The target is the PhnB protein from Flavobacteriaceae. The site runs from a β-strand, through a stretch of loop and short helices, into a second strand, with neighbouring strands at its edge. It mixes methionines, prolines and phenylalanines with polar groups.

Target sequence: MKLTPYLAFDGNCQEAMEYYKELLNGTLDVKKFADAPETMETPDFMMQKVMHAQLQFGDQKIYACDTMQPNLVRGNDLHLSLNILDAEEAAAVFNGLAEGGEINMPFKDVFWGGKFGMVKDRFGTQWMISTEEMGAST

Starting nanobody: QVQLQESGGGLVQAGGSLRLSCAASGNSDSPIRWGWYRQAPGKEREFVAGIYMLFGYYADSVKGRFTISRDNAKNTVYLQMNSLKPEDTAVYYCAAIFSDDFKDYWGQGTQVTVSS

Predicted structure:
């Protein structure tokens, strides 16, 4: 059994995923509807949308697409949590995600150990960045 | 070796209904995209309906009469065809794309004949 996040975007999927690729030093594959075989006609309104994107980093994956729904709604309750042991790398990722975004908790030392921060990036994705797993023994 | 198999075609009077099915085998994952296409004698194959995840979309000629749906547990796509017209007479093909290889797979087709 494997859980993989699947993110939906409102037309800017490729831009968001390229941004995450650079920050996470990952490998990105993007398939647009226009990239489908010519034998499968694609309606015009779909041509520029991302049908499926896959970002690989470490042993992890994030999937993404552009929504077909005209009214994408994001909540404030779901977060992607990254544990990054190297504090300089963690700070660089946090600061990169914070560019044009909203810092909910600054990335700093916390009472349970290491550093932690919370940020909503400029694409609306919510992140937690920590240098230690919460509840882990030292 | 992915295989697609259509079923549910036949002869029906104008105004009637048919439900086509297409089952995929040979891939552990469900298709990310399904489509229904049709080809009448002497004409080019044309798009009828598609479904991407749960979002269905249709050719103008079938909007409001045809409904596409899918059952991921059965790895199957359906086309409910209502208010059939003689112009709907064709061989109907299903097609699918999987996220792992992004190739189009096609069934052999099923004949739909609508008599007036």
């Amino acid at each position: 059994m494997k859980l993989t996040p699947y993110l939906a975007f409102d037309g800017n999927c490729q831009e968001a995923m390229e941004y995450y690729k650079e920050l996470l030093n990952g490998t990105l594959d993007v398939k647009k509807f226009a990239d489908a075989p010519e034998t499968m006609e694609t309606p015009d309104f779909m041509m520029q949308k991302v049908m499926h994107a896959q970002l690989q980093f470490g042993d992890q994956k994030i999937y993404a697409c552009d929504t077909m729904q005209p009214n994408l709604v994001r909540g404030n309750d779901l977060h992607l949590s990254l544990n990054i042991l190297d504090a300089e790398e963690a700070a660089a990722v946090f600061n990169g995600l914070a560019e044009g975004g909203e810092i909910n908790m600054p990335f700093k030392d916390v009472f349970w150990g290491g550093k932690f921060g919370m940020v909503k990036d400029r694409f609306g994705t919510q992140w937690m960045i920590s240098t230690e797993e919460m509840g882990a023994s030292t | 070796q992915v295989q697609l198999q259509e079923s549910g075609g036949g002869l029906v009077q104008a105004g009637g209904s048919l439900r086509l099915s297409c089952a995929a085998s040979g891939n552990s994952d469900s298709p990310i995209r399904w489509g229904w296409y049709r080809q009448a004698p002497g004409k080019e194959r044309e798009f009828v309906a598609g479904i991407y995840m749960l979002f269905g979309y249709y050719a103008d000629s079938v909007k409001g009469r045809f409904t596409i749906s899918r059952d991921n547990a059965k790895n199957t796509v359906y086309l409910q065809m209502n208010s059939l017209k003689p112009e709907d007479t064709a061989v109907y093909y299903c097609a699918a794309i999987f996220s792992d290889d992004f190739k189009d797979y096609w069934g052999q087709g099923t004949q739909v004949t609508v008599s007036s």

Numbering is sequential along each chain, not by an antibody scheme. All structures and binding outcomes here are computed, not measured. Each mutant is built on and compared with the reference, the best design so far. Changes are always in the binder, and the residues they contact are the target's.

With Tyr52 to Trp, Tyr57 to Arg and Ala95 to Pro in place, the binder is predicted to bind worse. In the reference's CDR2, Tyr52 lies against Phe33, Met51 and Met68 and hydrogen-bonds to the Met51 backbone, while Tyr57 covers Pro43 and Met46. Ala95, in CDR3, touches Met40. The mutant has no reliable pose, but a charge on a nonpolar patch or a proline in a strand could be costly.

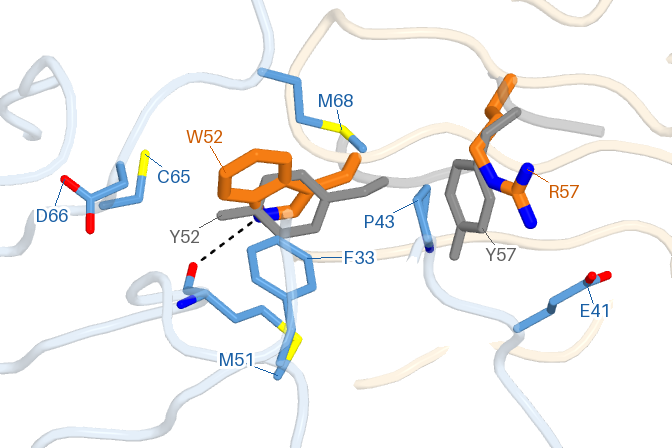
Tyr52 to Trp and Tyr57 to Arg near target Phe33, Pro43 and Met51, with old side chains gray, new ones orange and target residues blue. The close-ups each come from a single predicted structure, whose polar contacts are dashed; only those that persist from model to model count as bonds in the text.

The mutant with Ile32 to Leu, Phe55 to Trp and Phe102 to Trp is a weaker predicted binder. In the reference, Ile32 (CDR1) meets His52, Phe55 (CDR2) meets Phe45 and Met68, and Phe102 (CDR3) rests on Lys31, Met51 and His52. The larger rings may not fit, though the new placement is too uncertain to tell.

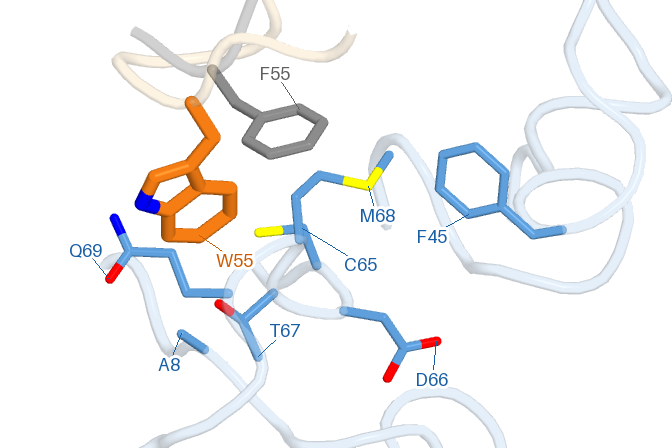
Phe55 to Trp beside target Phe45 and Met68.

Per the model, Tyr52 to Phe, Tyr57 to Trp and Ala95 to Ile probably leave affinity about the same. Phe52 gives up the hydrogen bond but keeps its nonpolar partners and adds Cys65. Trp57 still covers Pro43 and Met46, and Ile95 still touches Met40. Preserved packing may explain the tie, and the reference stays.

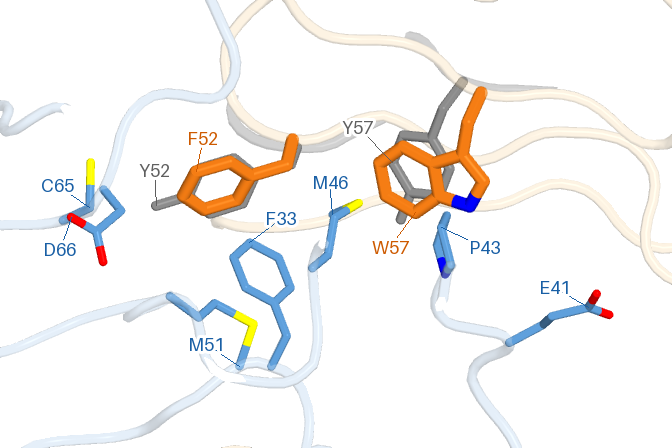
Tyr52 to Phe and Tyr57 to Trp near target Phe33, Pro43, Met46 and Met51.

With Tyr52 to Met and Asp104 to Tyr, predicted binding is far worse. Met52 has neither ring nor hydroxyl to offer Phe33 and Met51. Tyr104 puts bulk where the CDR3 aspartate hydrogen-bonds to Thr39 and sits against Pro37 and Met40. No dependable pose emerges, and either change could be responsible.

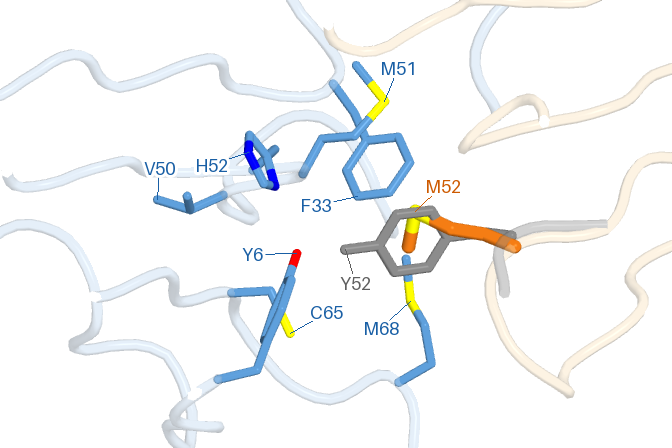
Tyr52 to Met, laid onto the earlier design's pose, near target Phe33, Met51 and Met68.

Tyr52 to Ala, Phe55 to Leu and Ile97 to Val give a much weaker predicted binder, again without a settled pose. All three shrink side chains that pack against methionines: Met51 and Met68 for CDR2, and Met40 for Ile97 in CDR3. Lost nonpolar surface is a plausible cause.

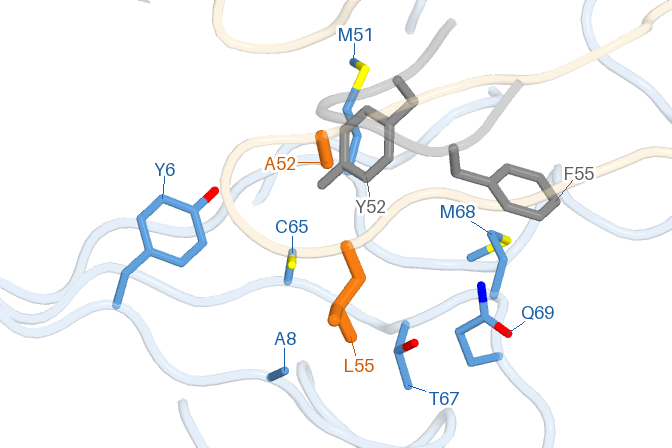
Tyr52 to Ala and Phe55 to Leu near target Met51 and Met68.

The model suggests that Arg33 to Phe, Phe102 to Val and Lys103 to Glu sharply lower affinity. Arg33, in CDR1, hydrogen-bonds to Thr42 and the Glu41 backbone, which phenylalanine cannot do. Valine offers Lys31 and Met51 less surface, and Lys103 has no consistent partner. With the pose unresolved, the cost cannot be apportioned.

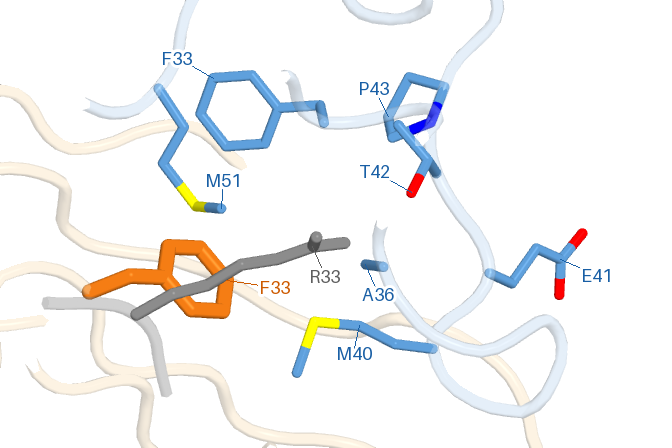
Arg33 to Phe near target Met40, Glu41 and Thr42.

With Ala96 to Leu, Phe102 to Ala and Asp104 to Gln, all in CDR3, the binder is expected to bind worse. Ala96 only grazes Met40, so the likelier causes are removing the ring from Met51 and altering the hydrogen-bond partner of Thr39. No trustworthy pose is available to check this.

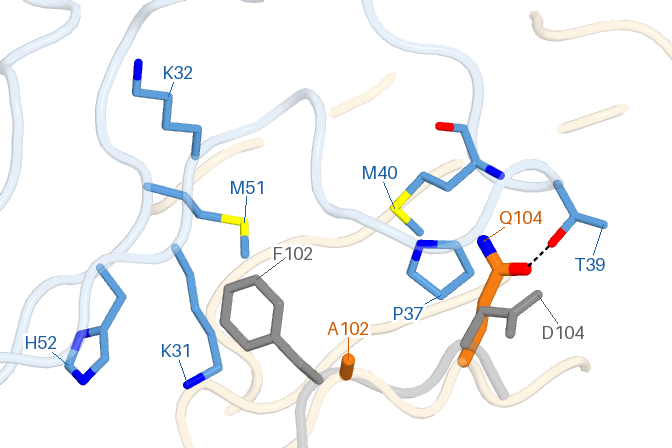
Asp104 to Gln and Phe102 to Ala near target Lys31, Thr39 and Met51.

The mutant with Ile32 to Leu, Phe55 to Tyr and Ile97 to Leu is a stronger predicted binder. Leu32 adds Met51 to its His52 contact, and Leu97 reaches beyond Met40 to Pro37 and Met51. Tyr55 keeps Met68 but loses Phe45, while Phe102 trades His52 for Asp35. Leucine branches farther from the backbone than isoleucine, which may help it enclose Met51. This mutant becomes the reference.

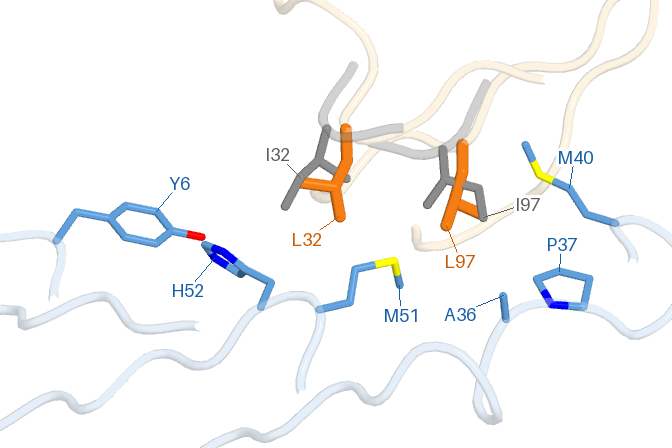
Ile97 to Leu and Ile32 to Leu near target Pro37, Met40, Met51 and His52.

Per the model, Arg33 to Leu, Tyr52 to Phe and Tyr57 to Asn probably reduce affinity greatly, and the pose is unclear. The changes remove the groups bonding to Thr42 and the Met51 backbone, along with the ring over Pro43. Phe52 was tolerated earlier beside an aromatic residue 57, so it is unlikely to be the whole explanation.

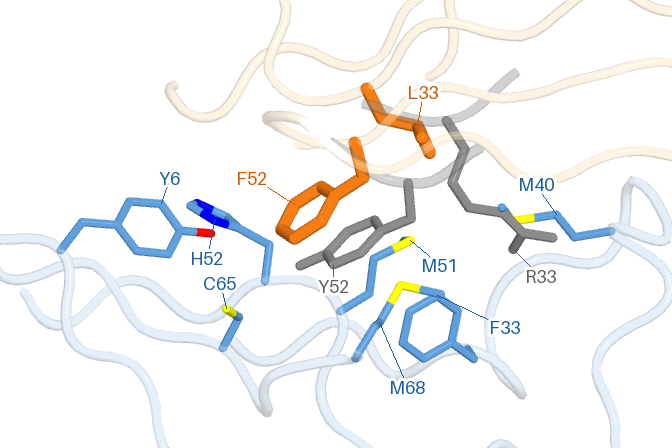
Tyr52 to Phe and Arg33 to Leu near target Phe33, Met40 and Met51.

With Leu32 to Met and Trp34 to Asp in CDR1, predicted binding is about the same. Met32 keeps Met51 and His52, as suits another flexible nonpolar chain. Residue 34 only brushes Met40 in either form. It normally points into the nanobody's core, so this tie does not show that aspartate is safe for folding. The reference stays.

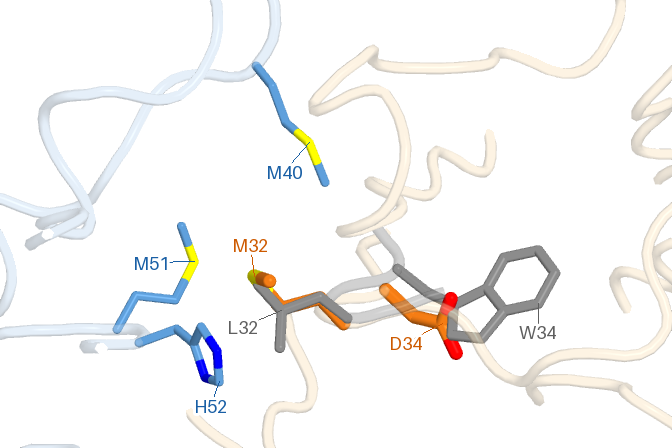
Leu32 to Met and Trp34 to Asp near target Met40, Met51 and His52.

Tyr57 to Trp and Ala96 to Val make a stronger predicted binder. Trp57 covers the same Pro43 and Met46, and Val96 remains marginal to Met40. Elsewhere, Tyr55 regains Phe45, framework Tyr37 moves its backbone hydrogen bond from Glu41 to Met40, and some packing on Phe33 and Pro43 is lost. The contacts do not clearly explain the gain. Both changes enter the reference.

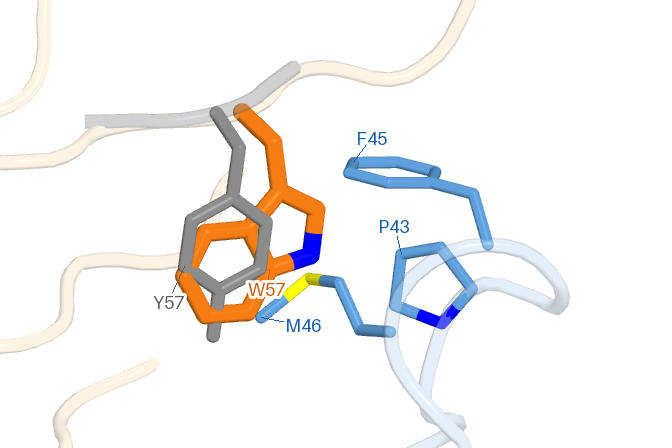
Tyr57 to Trp beside target Pro43, Phe45 and Met46.

The model indicates that Tyr52 to Arg, Tyr55 to Phe and Phe102 to Met lower affinity a great deal. Yet Arg52 keeps the old contacts and adds a hydrogen bond to Tyr6, and Phe55 adds Met46. Met102 loses Asp35, and binder Arg33 loses a bond to the Met40 backbone. Burying a charge among Phe33, Met51 and Met68 may cost more than a new hydrogen bond repays.

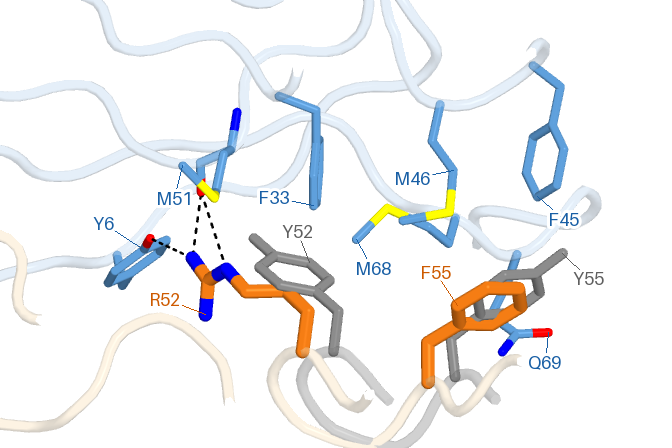
Tyr52 to Arg and Tyr55 to Phe near target Tyr6, Phe33, Phe45 and Met68.

With Arg33 to Leu, Met53 to Gln and Trp57 to Tyr in place, the binder is predicted to bind better. Leu33 keeps packing on Met40 but forfeits the hydrogen bonds to Met40 and Thr42. Gln53, in CDR2, loosens the contact with Tyr6. The restored Tyr57 bonds to the Glu41 backbone and lies on Thr42 and Pro43, while Tyr37 now bonds to the Thr39 and Glu41 backbones. The tyrosines may take over the arginine's polar role, which would fit Leu33 faring poorly alongside Asn57. This mutant becomes the reference.

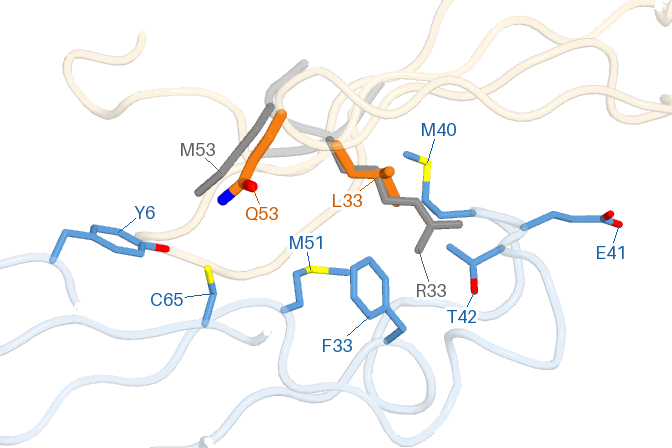
Arg33 to Leu and Met53 to Gln near target Tyr6, Met40 and Thr42.

The mutant with Val96 to Ser and Ser99 to Phe, in CDR3, is a comparable predicted binder. Residue 96 stays peripheral. Ser99 hardly reaches His52, whereas Phe99 spreads over Asp29, Lys31, His52 and Gln54. That polar surface may offer a nonpolar ring little reward. The reference stays.

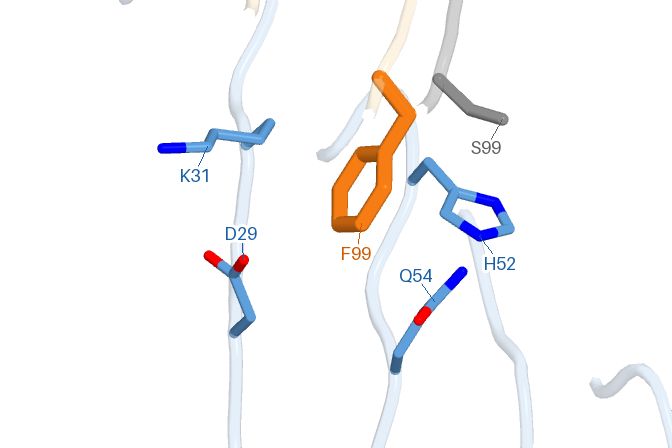
Ser99 to Phe near target Asp29, Lys31, His52 and Gln54.

Per the model, Leu33 to Trp, Leu54 to Phe and Leu97 to Met probably weaken binding severely. Trp33 still meets Met40, but Phe54 in CDR2 loses a faint contact with Gln69, and Met97 only skims Pro37 and Met51. Binder Tyr37 and Tyr57 both lose their bonds to the Glu41 backbone, perhaps because the bulky tryptophan displaces that loop.

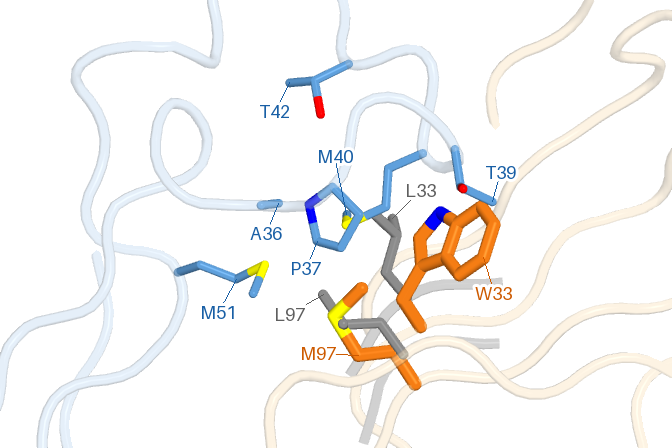
Leu97 to Met and Leu33 to Trp near target Pro37, Met40 and Met51.

The best design overall is the standing reference, carrying Ile32 to Leu, Arg33 to Leu, Met53 to Gln, Phe55 to Tyr, Ala96 to Val and Ile97 to Leu. It is predicted to bind far better than the start, with moderate confidence in its interface.

Final nanobody: QVQLQESGGGLVQAGGSLRLSCAASGNSDSPLLWGWYRQAPGKEREFVAGIYQLYGYYADSVKGRFTISRDNAKNTVYLQMNSLKPEDTAVYYCAVLFSDDFKDYWGQGTQVTVSS

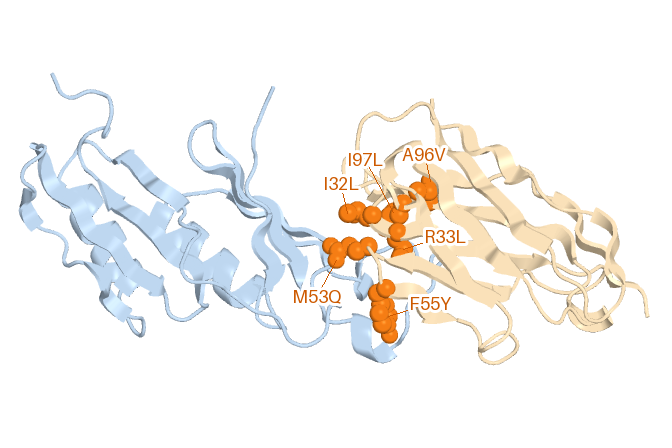
The final complex, with the target pale blue, the binder pale orange and side chains that differ from the start as orange spheres.

Because changes always came in groups, no single one is proven. The predictions favor nonpolar cover for the target's methionines: binder Leu32, Leu97 and Phe102 around Met51, Leu33 on Met40, Tyr52 against Phe33, Met51 and Met68, and Tyr55 over Phe45, Met46 and Met68. They favor an aromatic residue 57 on Pro43, and polar partners for the target's Thr39 to Glu41 loop from binder Tyr37, Tyr57 and Asp104. They disfavor mutants with large rings at binder position 33, charged or nonaromatic residues at 52 or 57, or replacements for Phe102 or Asp104. Extra bulk on the polar rim brings no evident gain.